The target was a DRBM domain-containing protein from the fungus Clavulina sp. PMI_390, and the sequence used may be just one domain of it.

Target sequence: MPFISRNLIFFHNTIAIPRSLSYDWDIVRGWDPEGQERWCVTLIIEGTHVAKGYGKDIAWAKDKACWEYCTAKGLHPPSY

The binder was a nanobody (VHH) of 123 residues, which began as: QVQLQESGGGLVQAGSSLRLACAATGSIFSKLVVGWYRQAPGKQRGMVAIITGEGYTFYADSVKGRFTISRDNAKNTVYLQMNSLKPEDTATYYCHAFNISDSRRYTPKDNYWGQGTQVTVSS

Predicted starting complex, target first:
């Protein structure tokens, strides 16, 4: 199945746009919690580092960071 | 550069149907996440439905089962079929498009808005 950035789309359209939130990314090459070399993406909302995601590519890592943020806030993003 | 034009709004009775259309101009339509938002007086603008270039759809809980979003990439158009309309669906409906690029920063220029079309549902 092709990768779809479901959690980024959910975050952008249901959270960021309705609340007029500014957000950004910190993108580095690094190591995930399992010790695998991955892209490490931090979601930054209004200047605050709020969630991290890891992945083999940046799009996946961004999507994971959005999932982490939404889940921590008790929001119910679509799952695959 | 993307421009969006809505059509299909109007005044209808509860239980009726309407079909909104959002026609887009620009060469990147197939890359856009396109959707509908609505805003009633005194309320925040809320997401109604969105559709990705790949055809995946997301709906607000309040419209699931009643509204269907679809896209026709050949016509650069997204439709919102609204069935079983209720008075609480009364709002200005806005078409919105978002280019899901590798931009490092969300900005207003990454988002495109239509002018809005009024939907009024009387009881």
């Amino acid at each position: 199945m092709p990768f779809i950035s479901r959690n980024l789309i959910f975050f952008h359209n249901t959270i960021a746009i309705p609340r007029s939130l500014s957000y950004d990314w910190d993108i580095v090459r690094g190591w995930d919690p399992e010790g695998q070399e991955r892209w490490c993406v931090t979601l930054i909302i209004e200047g605050t580092h709020v969630a991290k995601g890891y992945g083999k590519d940046i799009a996946w890592a961004k999507d994971k960071a959005c999932w982490e943020y939404c889940t921590a806030k008790g929001l119910h993003p679509p799952s695959y | 550069q993307v421009q969006l034009q809505e059509s299909g709004g109007g005044l209808v009775q509860a239980g009726s149907s309407l079909r909104l259309a959002c026609a887009a101009t620009g060469s990147i339509f197939s890359k856009l996440v396109v959707g509908w938002y609505r805003q009633a007086p005194g309320k925040q603008r809320g997401m109604v439905a969105i559709i990705t270039g790949e055809g995946y759809t997301f709906y607000a809980d309040s419209v699931k089962g009643r509204f269907t979003i679809s896209r026709d990439n050949a016509k650069n158009t997204v439709y919102l079929q609204m069935n079983s309309l209720k008075p609480e669906d009364t709002a200005t409906y806005y078409c919105h498009a978002f280019n899901i690029s590798d931009s490092r920063r969300y900005t207003p220029k990454d988002n495109y808005w239509g002018q809005g079309t009024q939907v009024t549902v009387s009881s």

Residues are numbered sequentially along each chain, not by an antibody scheme. The site on the target combined a helical face, including L8, I9, H12, N13 and I17, with a strand carrying Y23, D24 and W25, and nearby loops. The starting nanobody met the helical face with its framework, CDR2 and CDR3, and CDR3 also reached the strand. All structures and effects on binding were computed rather than measured, and may be mistaken.

Each mutant was made from the baseline, the best design up to that point, and compared with it.

## Mutant 1: I100V and R104M

Changing I100 to valine and R104 to methionine, both in CDR3, left predicted binding about unchanged. I100 had rested against target L8 and I9, while R104 had only grazed target W25. The mutant could not be placed reliably on the target, so its contacts were unknown. The starting design remained the baseline.

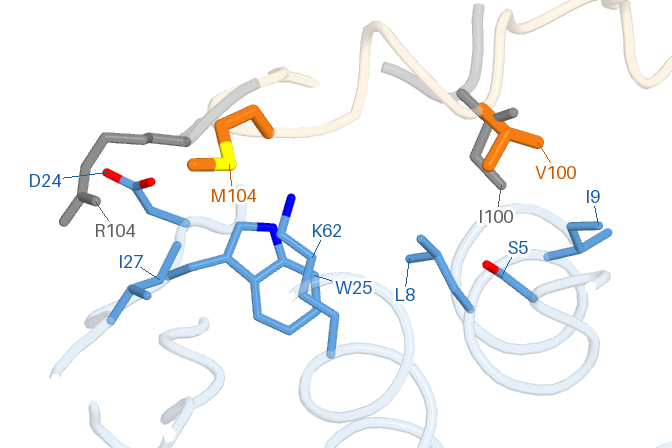
I100V and R104M near target L8, I9 and W25, with old side chains in gray, new ones in orange and target residues in blue. Dashes in these pictures mark polar contacts in a single prediction; the description keeps to bonds found in a majority of the models.

## Mutant 2: I100L

I100L was computed to be neutral and was not kept. Leucine lay against target L8 and I9, as isoleucine had. The two side chains have the same size and differ in where they branch, so this nonpolar patch seemed tolerant of a small change in shape.

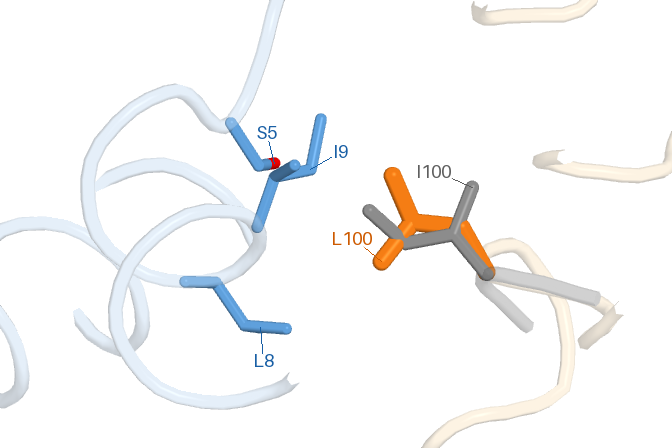
I100L beside target S5, L8 and I9.

## Mutant 3: S101D

With S101D in CDR3, predicted affinity stayed about the same, and the baseline stood. The serine had made only glancing contact with target K62. An aspartate can pair with a lysine in principle, but no dependable model of the complex emerged to show such a pair.

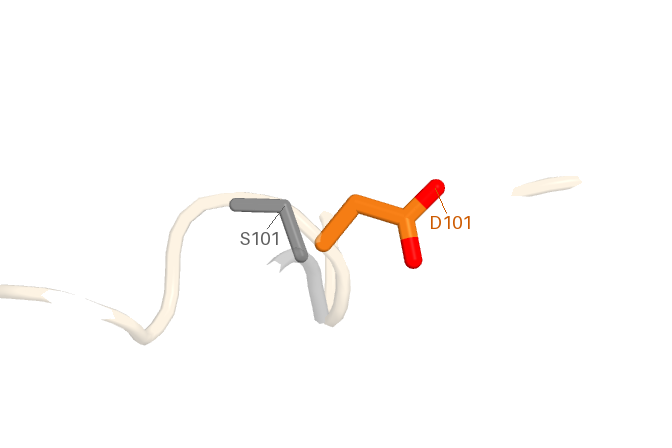
S101D, with no target residue close enough to be drawn.

## Mutant 4: V33W

V33W in CDR1 reduced predicted binding and was discarded. Valine had just reached target N13, and the tryptophan mutant had no well-defined placement. The much larger indole ring may have crowded the target helix, though there were no reliable contacts to confirm this.

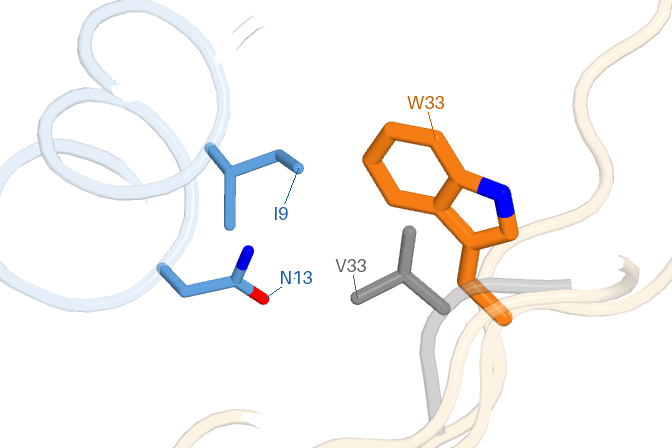
V33W beside target I9 and N13.

## Mutant 5: N111D

N111D in CDR3 produced a large predicted gain and became the baseline. Asparagine had formed a hydrogen bond with target H12, and aspartate did too, so the contacts alone did not explain the difference. Aspartate keeps nearly the same shape while adding a negative charge. It plausibly made a better partner for the histidine, especially if that ring carried a proton and a positive charge.

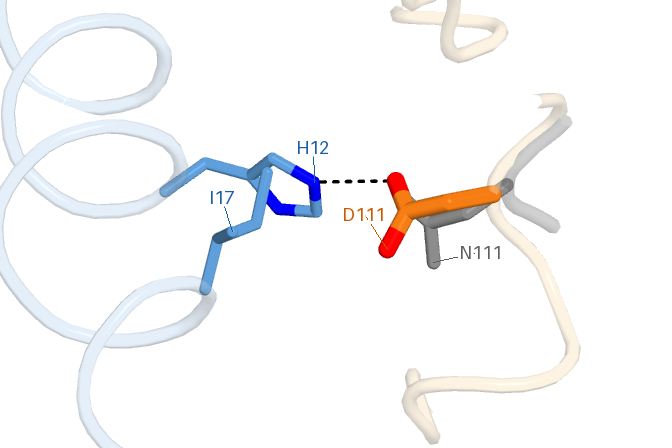
N111D beside target H12 and I17.

## Mutant 6: I100L

On the baseline carrying D111, I100L made no appreciable difference to predicted binding. Isoleucine now touched target S5 as well as L8 and I9. Leucine kept the two hydrophobic partners and let go of S5, while binder I50 picked up target I9. These small exchanges may have balanced out, and isoleucine stayed.

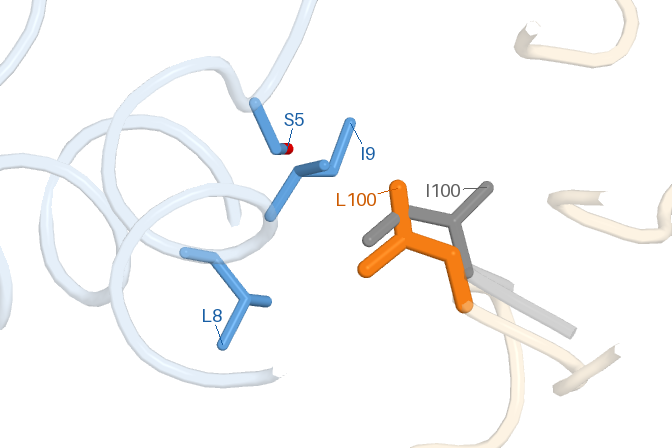
I100L with target S5, L8 and I9.

## Mutant 7: I100S

Predicted affinity decreased sharply with I100S, which was rejected. Isoleucine had covered target S5, L8 and I9, whereas the serine mutant could not be positioned with confidence. Leucine had been tolerated here, as had valine alongside R104M. The likely requirement was therefore a nonpolar side chain, which small, polar serine could not supply.

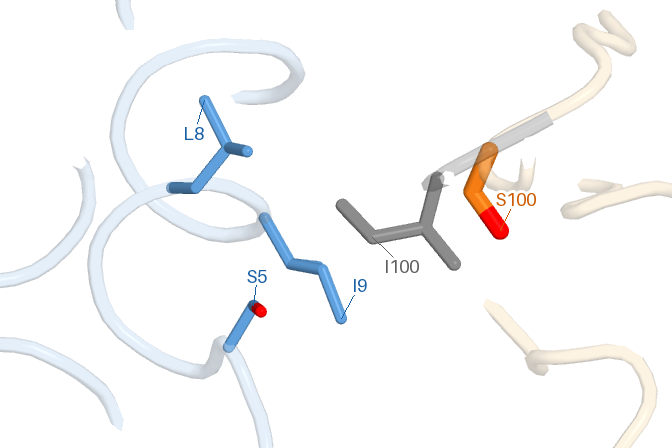
I100S near target S5, L8 and I9.

## Mutant 8: F98Y

F98Y in CDR3 was computed to be unfavorable, so phenylalanine stayed. Its ring had lain against target I9 and H12. Tyrosine kept H12 and formed a hydrogen bond with target N13, but lost I9. Binder V33 also lost target I9, while binder I50 gained it. A hydroxyl must give up water to enter an interface, and the new bond may not have repaid that cost and the disturbed packing.

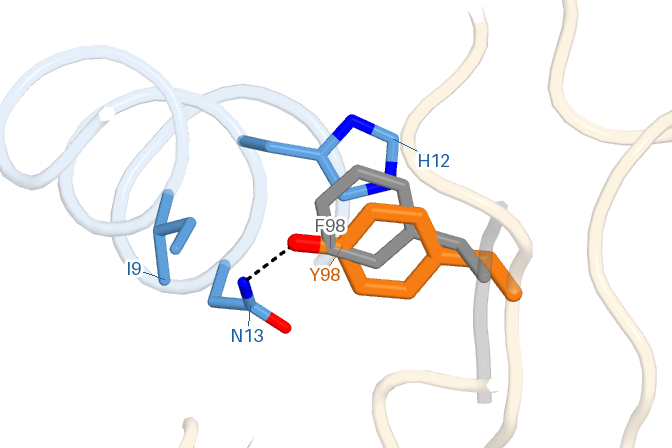
F98Y beside target I9, H12 and N13.

## Mutant 9: Y106G

Y106G in CDR3 gave a predicted loss and was dropped. Tyrosine had nestled against target H12 and Y23, and its backbone had hydrogen-bonded to that of Y23. Glycine only brushed target H12, L21 and Y23, and the backbone bond disappeared. Removing the ring probably both reduced packing and loosened the loop. New contacts from binder I50 to target I9 and from binder T107 to target S22 did not make up the difference.

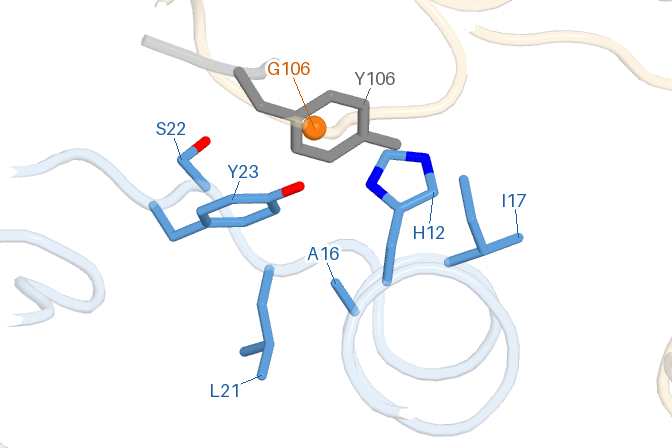
Y106G among target H12, L21, S22 and Y23.

## Mutant 10: F58L and I100L

Combining F58L in CDR2 with I100L in CDR3 left predicted affinity roughly level, and neither was adopted. F58 had spanned target R6, I9, F10 and P78, but L58 reached only F10. Position 100 went from covering target S5, L8 and I9 to skimming I9.

Elsewhere, binder M47, Y56 and P108 gained contacts with target N13, I9 and L21, respectively. Binder V33 lost target I9, and D111 lost its hydrogen bond to target H12. The gains may have offset the losses, which cautions against judging a design by any single contact.

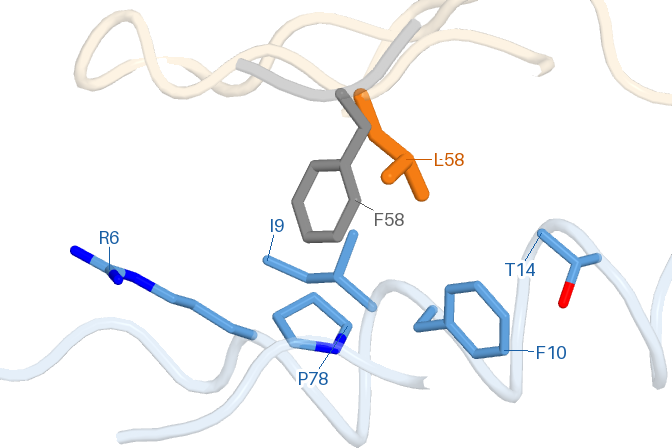
F58L near target R6, I9, F10 and P78.

## Mutant 11: R105Y

R105Y in CDR3 was inferior by the score and was set aside. Arginine had both leaned on target D24 and formed a salt bridge with it. Tyrosine still touched D24 but had no positive charge to offer, and binder Y56 also lost contact with target R6. The missing charge pair was a likely cause of the decline.

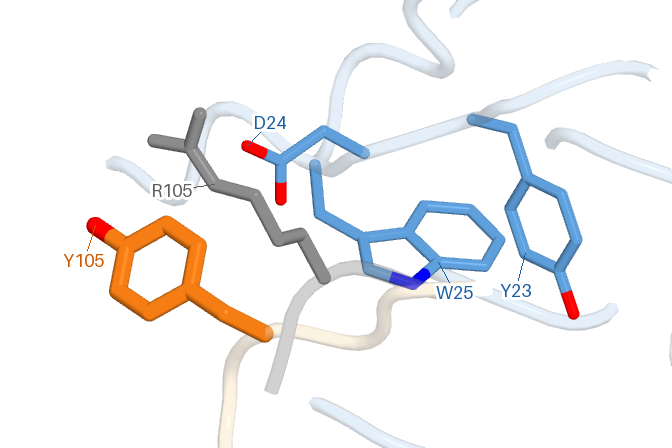
R105Y beside target Y23, D24 and W25.

## Mutant 12: S103A

Predicted binding was essentially unchanged by S103A in CDR3, and serine was retained. In this baseline it only grazed target K62, and alanine made similarly faint contact with target W25 and K62. Binder R104 gained a backbone-to-backbone hydrogen bond with W25, without an evident benefit. The serine hydroxyl appeared dispensable.

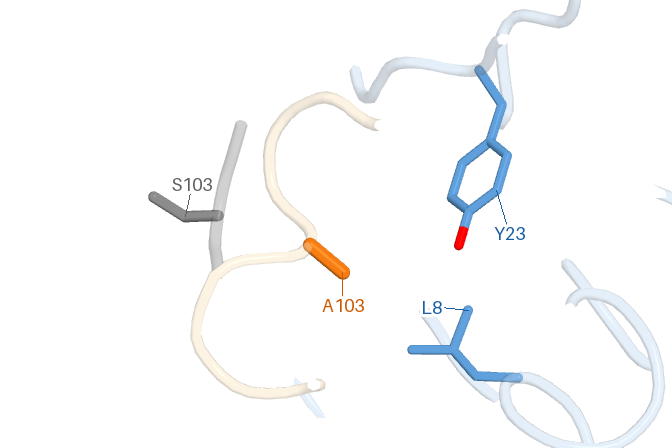
S103A with target L8 and Y23, the old binder superimposed on the new pose.

## Mutant 13: Y106M and D111E

Together, the CDR3 changes Y106M and D111E decreased predicted affinity and were not carried forward. The nanobody shifted on the target. Position 106 gave up target H12 and Y23, instead touching K62 and making a backbone hydrogen bond to W25. E111 still hydrogen-bonded to target H12, as D111 had. Binder R105 and P108 lost their packing with target D24 and S20, while binder M47 gained target T14. Either change, or both, could have been responsible.

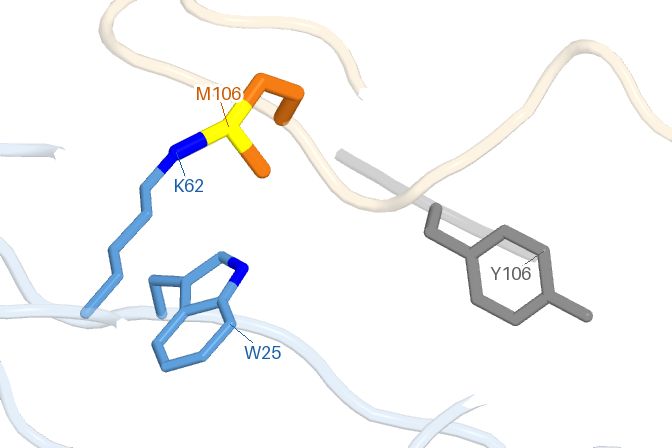
Y106M with target W25 and K62, the old binder superimposed on the new pose.

## Mutant 14: H96K

H96K, at the base of CDR3, was computed to be strongly unfavorable and was rejected. Histidine had sat against target I17, and the mutant yielded no trustworthy arrangement of the complex. A compact ring that can remain neutral probably suited this hydrophobic neighbor better than a long, charged lysine.

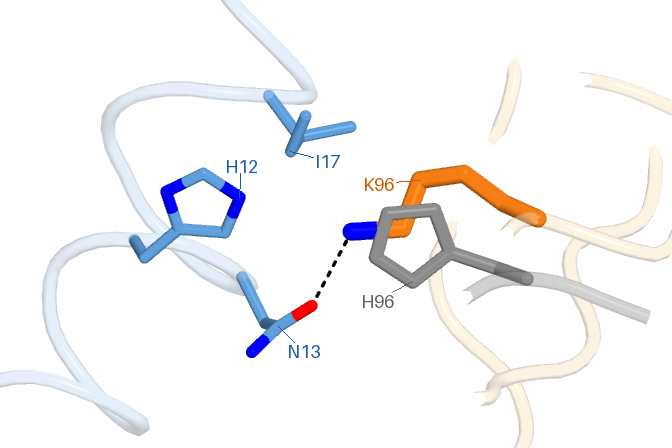
H96K near target H12, N13 and I17.

## Mutant 15: T107D

T107D in CDR3 brought a large predicted loss, leaving the baseline in place. Threonine had only lightly touched target S22, and the mutant's position was uncertain, so the contacts did not account for the result. The added charge or the loss of threonine's branched shape might have disturbed the loop next to binder Y106.

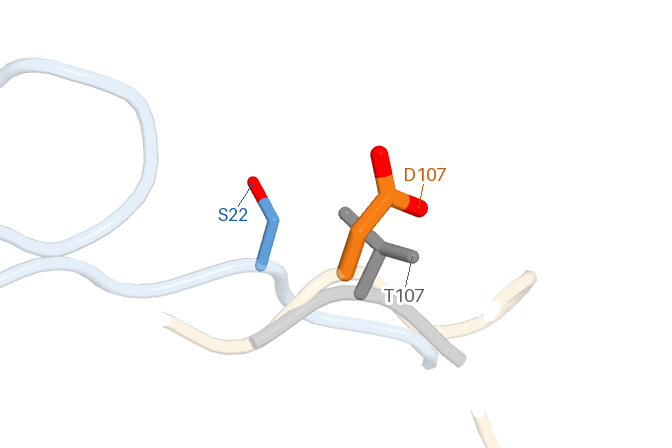
T107D beside target S22.

## Mutant 16: R105Y and D111E

Pairing R105Y with D111E greatly reduced predicted binding, and both were discarded. In the baseline, R105 had formed a salt bridge with target D24 and D111 a hydrogen bond with target H12. The mutant's contacts could not be assigned reliably. Because R105Y alone had done less harm on the same baseline, D111E probably added to the loss. Glutamate has aspartate's charge but is one carbon longer, suggesting that reach mattered at position 111.

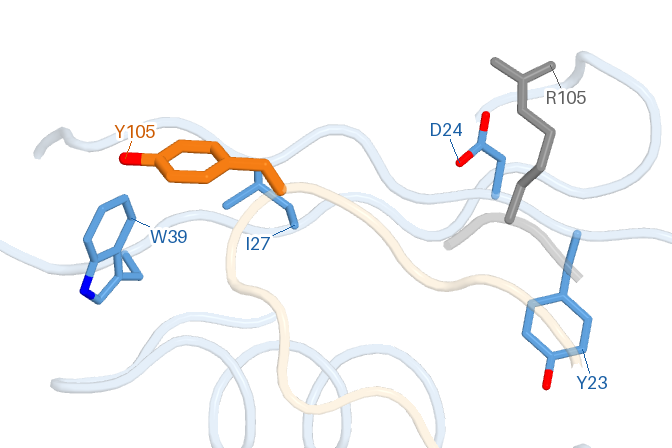
R105Y with target Y23, D24, I27 and W39, the mutant superimposed on the earlier design's pose.

## Mutant 17: D102R and R104G

With D102R and R104G in CDR3, predicted binding was greatly improved, and this mutant became the baseline. Position 102 only grazed target K62, before and after. R104 had lacked a consistent partner, and G104 made just faint contact with target D24 and W25. The clearest difference was next door, where binder R105 gained a backbone hydrogen bond to target D24.

Glycine permits backbone angles that other residues disfavor, so it may have let the loop settle against the target strand. The charge reversal at 102 could also have reshaped the loop. Neither change was tested alone, so the credit belonged to the pair.

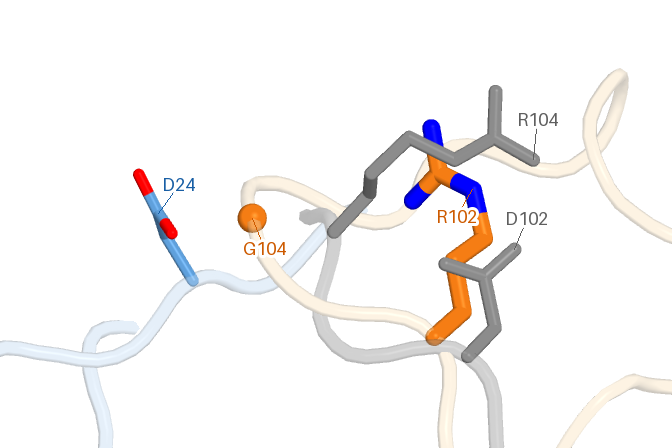
D102R and R104G with target D24.

## Mutant 18: I100L

In the baseline carrying R102, G104 and D111, I100L was about equal by the score and was not kept. Leucine contacted target S5, L8 and I9, just as isoleucine had, again suggesting that the two were interchangeable here.

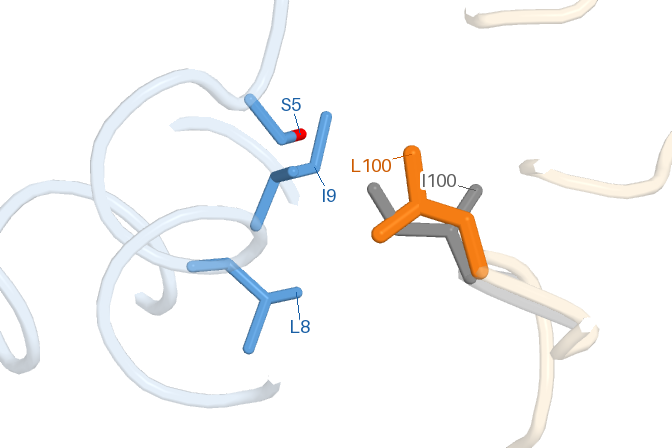
I100L next to target S5, L8 and I9.

## The best design and what the target favored

Mutant 17 was the best design overall, differing from the start by D102R, R104G and N111D. Its predicted binding was much improved over the starting nanobody, although its interface was modelled with only moderate confidence.

Final sequence: QVQLQESGGGLVQAGSSLRLACAATGSIFSKLVVGWYRQAPGKQRGMVAIITGEGYTFYADSVKGRFTISRDNAKNTVYLQMNSLKPEDTATYYCHAFNISRSGRYTPKDDYWGQGTQVTVSS

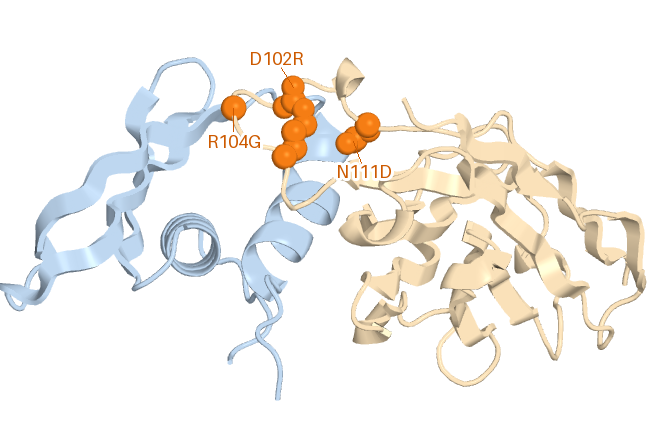
The whole final complex, with the target in pale blue, the binder in pale orange and the side chains that differ from the start as orange spheres.

Along the target helix, the predictions favored nonpolar cover with a few well-placed polar partners. Binder V33, I50, F98 and I100 gathered around target I9, while binder Y37, H96 and W113 met target I17, and Y37 hydrogen-bonded to target N13. Position 100 was well served by an aliphatic side chain such as isoleucine or leucine, and position 98 by phenylalanine. Opposite target H12, the preferred partner was a short, acidic aspartate at 111.

Along the target strand, the predictions favored tyrosine at binder position 106 against Y23 and arginine at 105 against D24, each with a backbone hydrogen bond. The earlier salt bridge to D24 was not evident in the final model, so arginine's value may have gone beyond its charge. Binder R102 and G104 were favored as a pair, despite having little direct contact.

The changes to avoid in the binder, by these predictions, were a bulky tryptophan at 33, lysine at 96, an added hydroxyl at 98, a small polar residue at 100, tyrosine at 105, loss of the ring at 106, aspartate at 107 and probably the longer glutamate at 111.